# Nanobody recognition of a response regulator receiver domain

The target was a response regulator receiver domain-containing protein from Bacteroidota, possibly a single domain of it.

Target sequence: MKKQIVVVEDNYSIRELIEYILEDYQIEVISFGTAGDFRNAMAGVNPDLYLLDIMLPDGNGVDLCQELKAEPASRETPIIMMSAHFDEGQVECGAEDFIAKPFDIDNLISRIEHQIA

Starting nanobody: QVQLQESGGGLVQAGGSLRLSCTTSGFVSNIATMSWFRQAPGEEREFVGAISMSSGRKYYADSVKGRFTISRDNAKNTFYLQMNSLKTEDTAVYYCAALVDEDDNGPPPDEEFYWGQGTQVTVSS

A model of the two together, with the target as the first chain:
Amino acid sequence: MKKQIVVVEDNYSIRELIEYILEDYQIEVISFGTAGDFRNAMAGVNPDLYLLDIMLPDGNGVDLCQELKAEPASRETPIIMMSAHFDEGQVECGAEDFIAKPFDIDNLISRIEHQIA
Amino acid sequence: QVQLQESGGGLVQAGGSLRLSCTTSGFVSNIATMSWFRQAPGEEREFVGAISMSSGRKYYADSVKGRFTISRDNAKNTFYLQMNSLKTEDTAVYYCAALVDEDDNGPPPDEEFYWGQGTQVTVSS
Repeated sequence: MKKQIVVVEDNYSIRELIEYILEDYQIEVISFGTAGDFRNAMAGVNPDLYLLDIMLPDGNGVDLCQELKAEPASRETPIIMMSAHFDEGQVECGAEDFIAKPFDIDNLISRIEHQIA
Repeated sequence: QVQLQESGGGLVQAGGSLRLSCTTSGFVSNIATMSWFRQAPGEEREFVGAISMSSGRKYYADSVKGRFTISRDNAKNTFYLQMNSLKTEDTAVYYCAALVDEDDNGPPPDEEFYWGQGTQVTVSS
């Protein structure tokens, strides 16, 4: 079966870009524009990786990271954080990697592949 | 700052072809990805395709695969969208958009992309 990634990112065009780029790598994307939409759906998804924006319209992605690391079902799933300020990504939440925004698409793909290989 | 200008839109019959241009200026060396999006009236802006500046890899939405091709001319700082086998569903305003790396001091106010003004493509049946 295809690898599956959850993306939480408020920019619709960025979510679309990520979806179509990763499709070429046989990676399915399930995306959410807000933390709330993700929390409402998280029991129904079990992805191979979470890609979380720190800055969300209704919250902080670090909180989502901590919630995912606290749950047995998601604790072992890699998390990559996206940050507008690199030092914000240094806050310990258990994430496996951090990517600065705006990101280089090739770098994003490389980091995702590294985590799910 | 990066500045983008689309051109080449127009009216074309279904089954026809059209080539759009996106001319870039300003600090273009920081562009990591050049993308094409489109927006039909009353709809969300839809991804069409993208090209990575570092690898040259090209990506396309399912709705346009096999019909649209992205290319570039580095000497002219111009990106192209060749649109073949056009359908009435392709009618939209087409935008080029640049995703630049962090060293360009962040994105424009419309979040993470620099956007052109758009060019209208109308496909008649």

Residues are numbered sequentially along each chain, not by an antibody scheme. All structures and outcomes here were computed predictions, untested by experiment.

The starting nanobody lay against a largely helical face, using both loops and framework. Its framework residues Phe37 and Trp115 rested on target Ser13, while Phe47 covered target Glu16, Leu17 and Tyr20, and Lys65 formed a salt bridge with target Asp24. In CDR2, Ser52, Ser54 and Ser55 hydrogen-bonded to target Asp106, and Arg57 and Tyr59 to target Tyr25. In CDR3, Glu112 paired with target Lys101, and Phe113 lay against target Ser13 and Ile14. Each round made replacements in the best design so far.

1. The first round changed Arg57 to Lys, Gly106 to Glu and Pro108 to Tyr. Arg57 had leaned on target Tyr25 and hydrogen-bonded to it, while the two CDR3 residues had no lasting contact. The variant ranked lower than the start. Lys57 only grazed target Tyr25 and Asp106, Tyr108 brushed target Asp87, and Glu106 found no partner. The lost hydrogen bond may have mattered, although no replacement was tested alone.

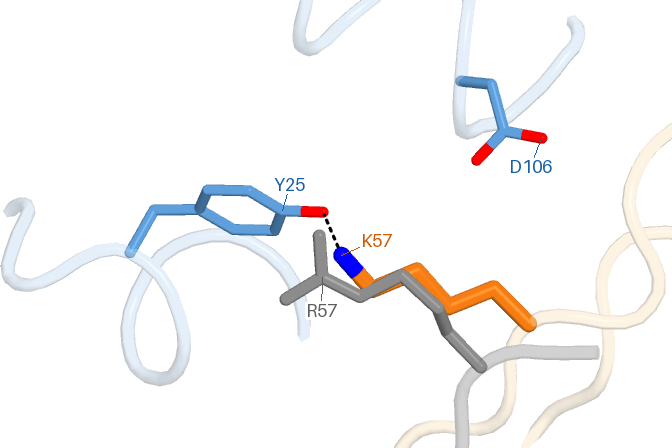
Arg57 to Lys near target Tyr25 and Asp106, with the old side chain gray, the new one orange and target residues blue. Dashes in these pictures mark polar contacts in a single prediction; the discussion ignores those that don't recur across predictions.

2. Tyr59 to Met was paired with Glu102 to Tyr. Tyr59 had sat against target Ile21, Asp24 and Tyr25, hydrogen-bonding to the last, whereas Glu102 in CDR3 had no steady partner. This pair was expected to hurt badly. The nanobody could no longer be placed reliably, perhaps because methionine offered neither a flat ring nor a hydroxyl.

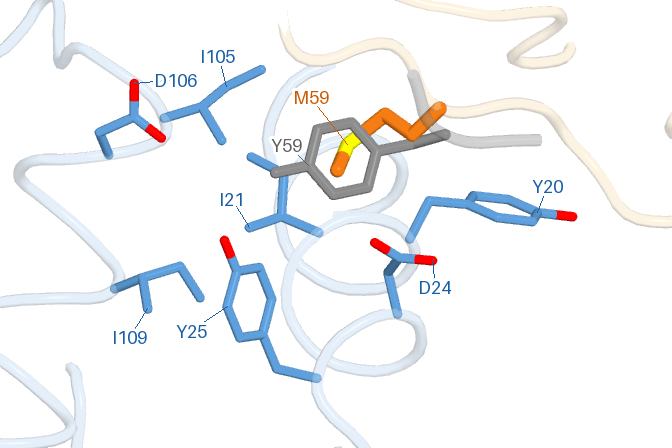
Tyr59 to Met among target Ile21, Asp24, Tyr25 and their neighbors.

3. Three serines were replaced: Ser35 to Glu, Ser52 to Gly and Ser55 to Lys. Ser35 in CDR1 had lightly touched target Leu17, and the others had hydrogen-bonded to target Asp106. The design ranked far lower, with no dependable binding geometry. Removing hydroxyls from around a carboxylate and putting a charge near a leucine were both plausible costs.

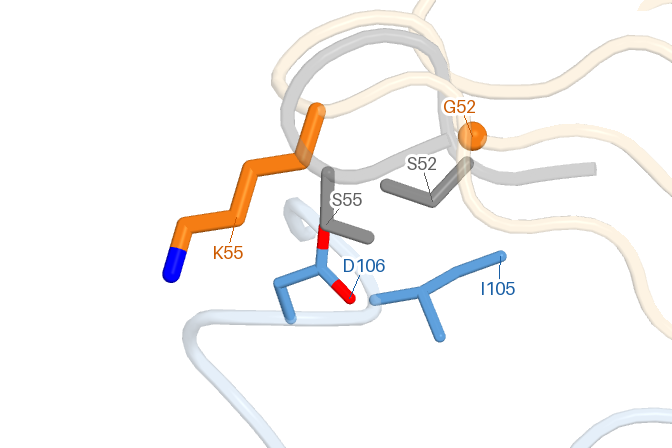
Ser52 to Gly and Ser55 to Lys beside target Ile105 and Asp106.

4. Next came Thr33 to Leu, Arg57 to Leu and Tyr59 to Met. Thr33 in CDR1 had rested on target Ile105, and both CDR2 residues had hydrogen-bonded to target Tyr25. The result ranked far below the start, and its placement was uncertain. The nonpolar substitutes could not have kept those bonds, which probably contributed.

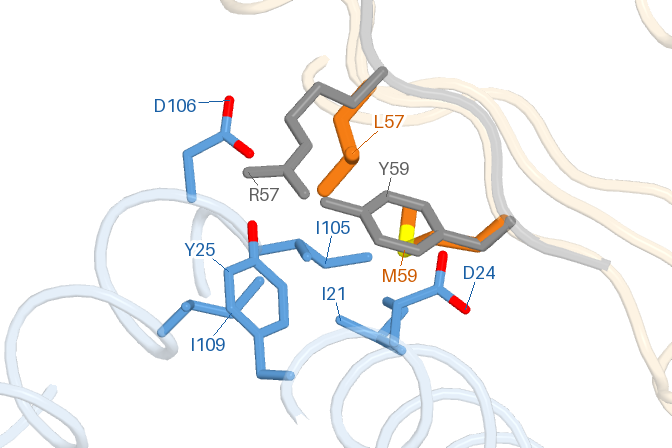
Tyr59 to Met and Arg57 to Leu, overlaid on the earlier design's pose, near target Ile21, Asp24 and Tyr25.

5. This round combined Ala32 to Leu in CDR1 with Pro107 to Tyr and Pro108 to Tyr in CDR3. Ala32 had just reached target Asp104, and neither proline had held a contact. The combination was expected to help greatly and became the best design so far. Leu32 lay against target Pro102 and Phe103, and Tyr108 against target Lys101 and Pro102, while Tyr107 stayed free. Covering this partly nonpolar target loop with larger side chains was the likely benefit, though the credit could not be divided.

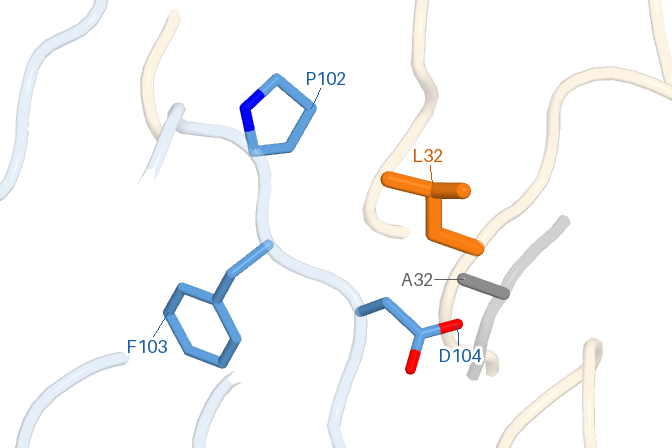
Ala32 to Leu beside target Pro102, Phe103 and Asp104.

6. That design received Ser55 to Tyr, Gly106 to Asn and Tyr108 to Met. Ser55 had bonded to target Asp106, Tyr108 had covered target Lys101 and Pro102, and Gly106 had been unengaged. The variant ranked much lower. Tyr55 met target Asp106 without a hydrogen bond, neither Asn106 nor Met108 held a contact, and binder Arg57 stopped resting on target Tyr25. Losses in both loops probably added up.

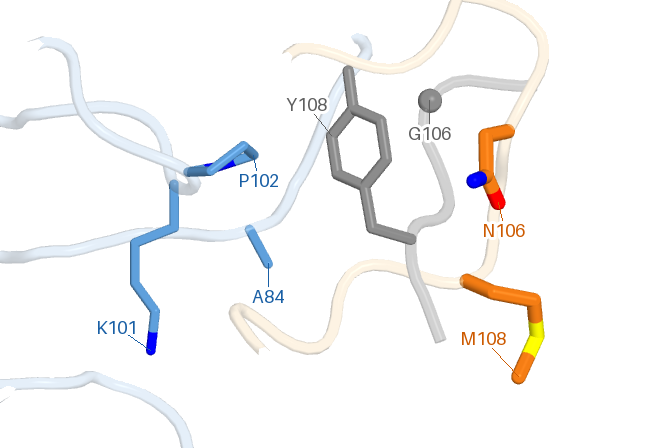
Tyr108 to Met and Gly106 to Asn, with target Ala84, Lys101 and Pro102.

7. The CDR2 serines changed together: Ser52 to Asn, Ser54 to Asn and Ser55 to Arg. All had hydrogen-bonded to target Asp106, with Ser54 by now also bonding to target Asp104 and Ser52 touching target Ile105. These replacements were expected to hurt. Asn52 kept its contacts and Arg55 formed a salt bridge with target Asp106, but Asn54 lost its bonds, and binder Lys65 parted from target Asp24. The new charge pair apparently did not make up for these losses.

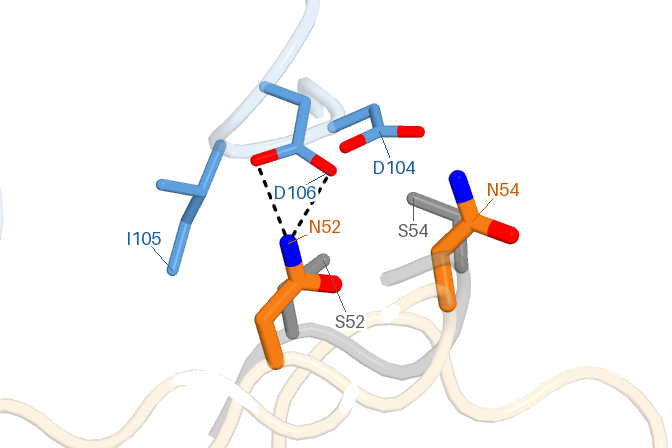
Ser52 to Asn and Ser54 to Asn near target Asp104, Ile105 and Asp106.

8. Arg57 to Leu and Tyr59 to Gly accompanied Glu111 to Phe. The first two positions had held target Tyr25, with Tyr59 also against target Ile21, Asp24 and Ile105. Glu111 in CDR3 had skimmed target Asn11 and Ile14. The design ranked far lower, and no trustworthy complex emerged. Glycine presumably left empty the space that the tyrosine ring had filled.

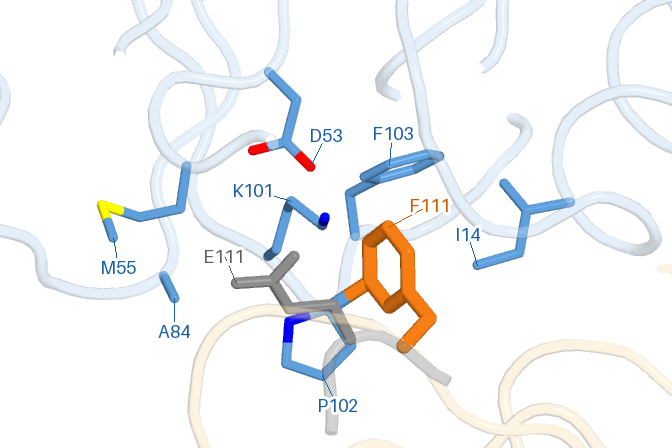
Glu111 to Phe, with target Ile14, Asp53, Lys101 and nearby residues.

9. The replacements here were Ser52 to Asn, Tyr107 to His and Tyr108 to Glu. Ser52 had engaged target Ile105 and Asp106, and Tyr108 target Lys101 and Pro102, while Tyr107 had been free. Together they were expected to hurt considerably. Asn52 again kept its contacts and His107 brushed target His85, but Glu108 held nothing. Binder Ser55 and Tyr59 also lost their hydrogen bonds, suggesting a disturbance that spread beyond the missing ring at position 108.

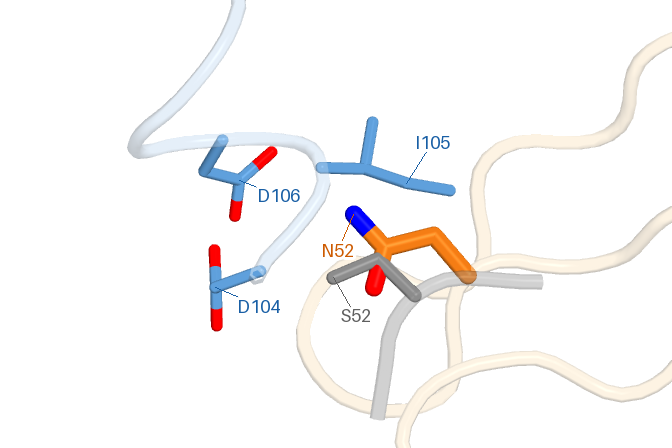
Ser52 to Asn beside target Asp104, Ile105 and Asp106.

10. Ser52 to Leu was tried with Glu112 to Ser. Ser52 had bonded to target Asp106, and Glu112 by this stage only grazed target Asn11 and Ile14. A much lower ranking followed. Leu52 pressed against target Ile105 and Asp106 without the bond, and Ser112 had no partner. Binder Thr33 moved from target Ile105 to Leu17, while the framework lost Phe37's contact with target Ser13 and Phe47's backbone bond to target Glu16. The bulkier leucine may have shifted the whole nanobody.

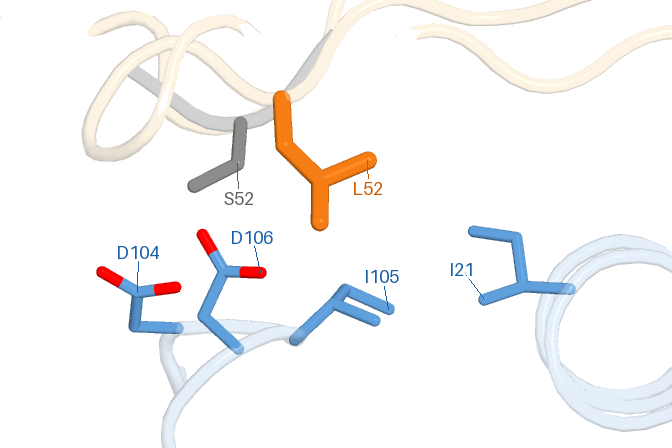
Ser52 to Leu near target Ile21, Ile105 and Asp106.

11. Within CDR2, the round changed Ile51 to Met, Arg57 to Phe and Tyr59 to Met. Ile51 had made no steady contact, and the other two had hydrogen-bonded to target Tyr25. This variant ranked far below the best design so far. Met51 brushed target Ile105, Phe57 lay on target Tyr25, and Met59 reached only target Ile21 and Ile105. Nonpolar contact alone seemed a poor substitute for the bonds to that tyrosine.

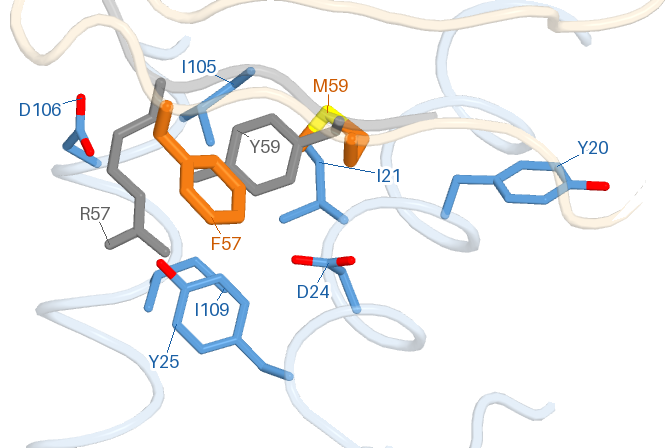
Tyr59 to Met and Arg57 to Phe among target Ile21, Tyr25 and Ile105.

12. Ser35 to Lys, Ser52 to Asp and Ser54 to Asn came next. Ser35 had sat at the edge of target Leu17, Ser52 had bonded to target Asp106, and Ser54 to target Asp104 and Asp106. The set was expected to hurt severely and gave no reliable placement. Asp52 would have faced like charges and Lys35 a nonpolar side chain, so either could have been responsible.

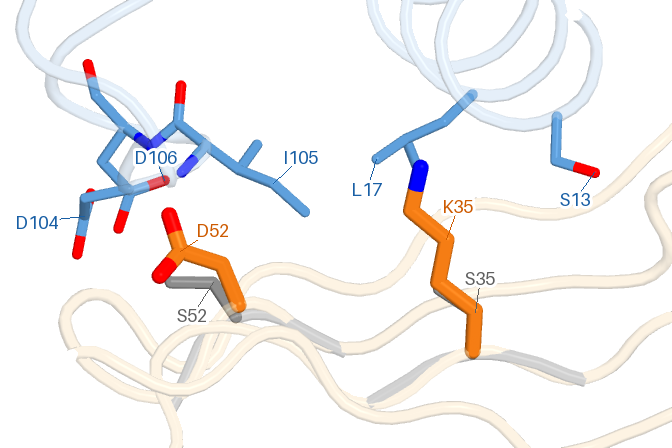
Ser35 to Lys and Ser52 to Asp, overlaid on the earlier design's pose, with target Leu17, Asp104 and Asp106.

13. Two neighbors changed, Arg57 to Lys and Lys58 to Ile. Arg57 had lain on target Tyr25 and bonded to it, and Lys58 had lightly touched target Asp24. The pair ranked higher and was carried forward. Lys57 still rested on target Tyr25, without the hydrogen bond, and Ile58 remained marginal, so the contacts did not explain the gain. Lys57 had also appeared in the lower-ranked first round, which suggested that the accompanying changes mattered.

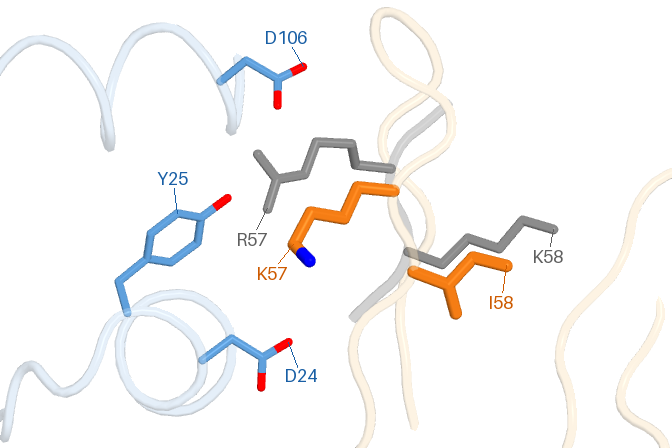
Arg57 to Lys and Lys58 to Ile near target Asp24, Tyr25 and Asp106.

14. In CDR3, the replacements were Glu102 to Asp, Asp110 to Gly and Glu111 to Asp. Only Glu111 had been engaged, now forming a salt bridge with target Lys101 close to target Asp53. The ranking was essentially unchanged, and the variant was not kept. Asp102 stayed free, and Gly110 grazed target Lys101 and Pro102. Asp111 retained the bridge and added a backbone hydrogen bond with target Asn11, but also approached target Glu9 and Asp10. Repulsion may have offset the added bond.

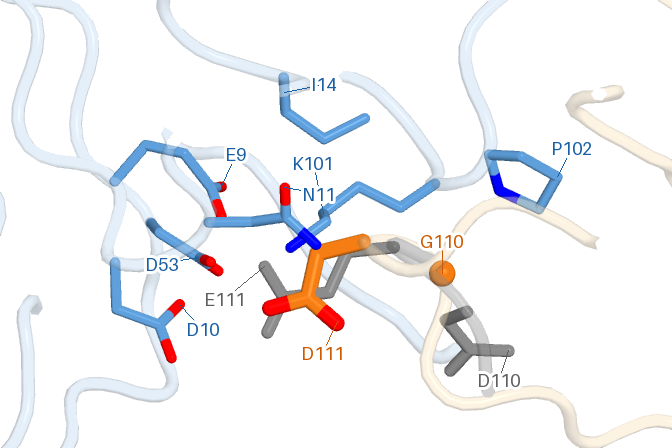
Glu111 to Asp and Asp110 to Gly, with target Glu9, Asp10, Asn11, Asp53 and Lys101.

15. Thr33 to Ser was combined with Glu102 to Asp and Asp110 to Asn. Thr33 had rested on target Ile105, and neither acid had held a contact. The replacements were expected to help, giving a new best design so far. Ser33 kept the contact, Asp102 remained free and Asn110 brushed target Pro102. Binder Leu32 gained contact with target Phe103 and Asp104, and binder Leu99 moved from target Ile14 to Phe103. The benefit may have been indirect, through better seating of these leucines.

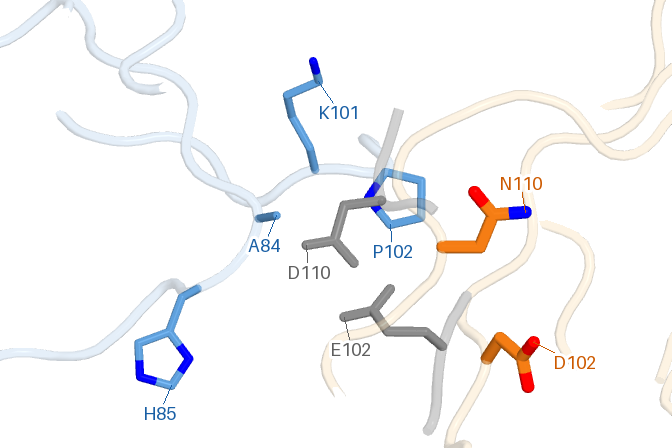
Asp110 to Asn and Glu102 to Asp, with target Ala84, His85, Lys101 and Pro102.

16. This round made Lys57 to Tyr, Tyr59 to Lys and Glu112 to Thr. Lys57 had by now joined Tyr59 in bonding to target Tyr25, and Glu112 had skimmed target Asn11 and Ile14. The design ranked far lower. Lys59 lay along target Tyr20 and Ile21 and formed a salt bridge with target Asp24, but Tyr57 made only glancing contacts and Thr112 no steady ones. Binder Leu32 also left target Phe103. Releasing target Tyr25 probably cost more than the bridge returned.

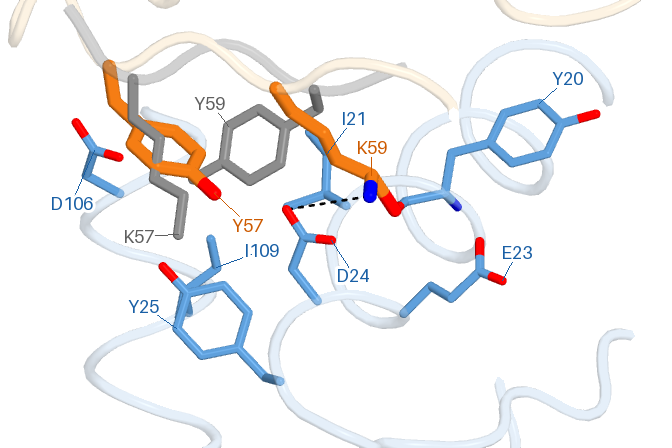
Tyr59 to Lys and Lys57 to Tyr among target Tyr20, Ile21, Asp24 and Tyr25.

17. Lys57 to Trp came with Tyr108 to Thr and Asn110 to Trp. Lys57 had bonded to target Tyr25, Tyr108 had settled against target His85, and Asn110 had just reached target Pro102. These changes were expected to hurt greatly, and the complex could not be modelled with confidence. Two bulky indoles may have been hard to accommodate, and the ring at position 108 may have been missed.

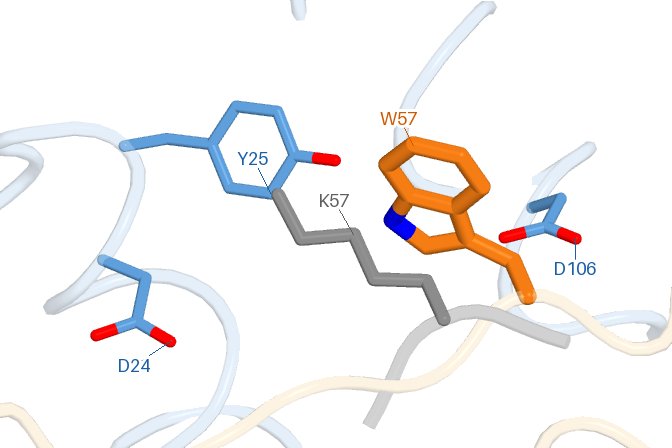
Lys57 to Trp near target Asp24, Tyr25 and Asp106.

18. Ser35 to Ile, Tyr59 to Ile and Asp101 to Val were made together. Ser35 had grazed target Leu17, and Asp101 target Pro102, while Tyr59 had spanned target Ile21, Asp24, Tyr25 and Ile105. The variant ranked much lower. Ile59 touched target Tyr20, Ile21 and Asp24 but missed Tyr25 and Ile105. Ile35 held no contact, and Val101 stayed peripheral. Binder Leu32, Ser33 and Lys65 also lost contacts, consistent with a general loosening once the ring was gone.

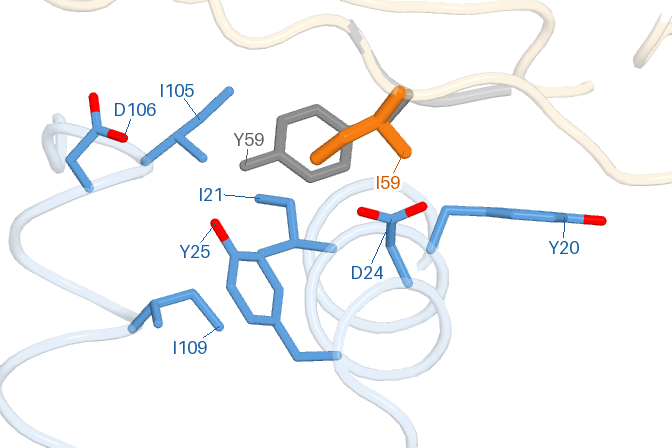
Tyr59 to Ile among target Tyr20, Ile21, Asp24, Tyr25 and Ile105.

The best design overall came from round 15 and ranked far higher than the start. It carried Ala32 to Leu, Pro107 to Tyr and Pro108 to Tyr from round 5, Arg57 to Lys and Lys58 to Ile from round 13, and Thr33 to Ser, Glu102 to Asp and Asp110 to Asn from round 15. Its interface was predicted with confidence.

Final sequence: QVQLQESGGGLVQAGGSLRLSCTTSGFVSNILSMSWFRQAPGEEREFVGAISMSSGKIYYADSVKGRFTISRDNAKNTFYLQMNSLKTEDTAVYYCAALVDDDDNGYYPNEEFYWGQGTQVTVSS

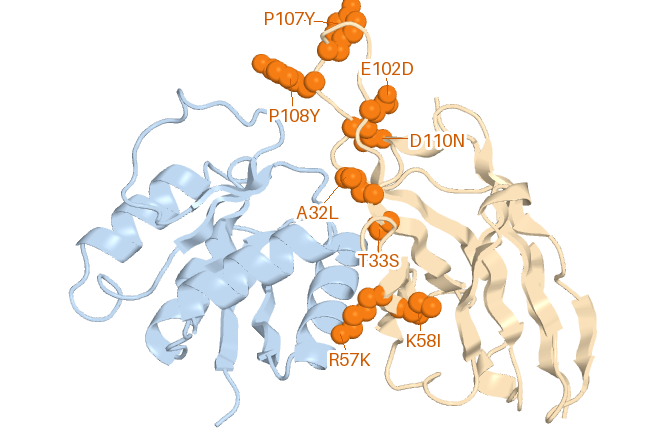
The final complex, with the target pale blue, the nanobody pale orange and side chains that differ from the start as orange spheres.

The predictions favored a binder that kept its CDR2 hydrogen bonds while extending its nonpolar cover. Serines at binder positions 52, 54 and 55 suited target Asp104 and Asp106, offering small hydrogen-bond donors to an acidic patch. Binder Tyr59 supplied both a ring for target Ile21 and Ile105 and a hydrogen bond to target Tyr25, supported by Lys or Arg at position 57. Every variant that replaced Tyr59 or one of these serines ranked lower, although each carried more than one replacement.

Elsewhere, the favored design set Leu32 and Leu99 against target Pro102 and Phe103, Tyr108 against target His85, and an acid at position 111 against target Lys101. Its aromatic residues Phe37, Phe47, Phe113 and Trp115 covered the target helix from Ser13 to Tyr20, but were never varied. The predictions argued against bulk or negative charge in the serine cluster, larger residues at binder position 35, removal of the ring at 108, and trading the bonds to target Tyr25 for nonpolar contact or a new salt bridge.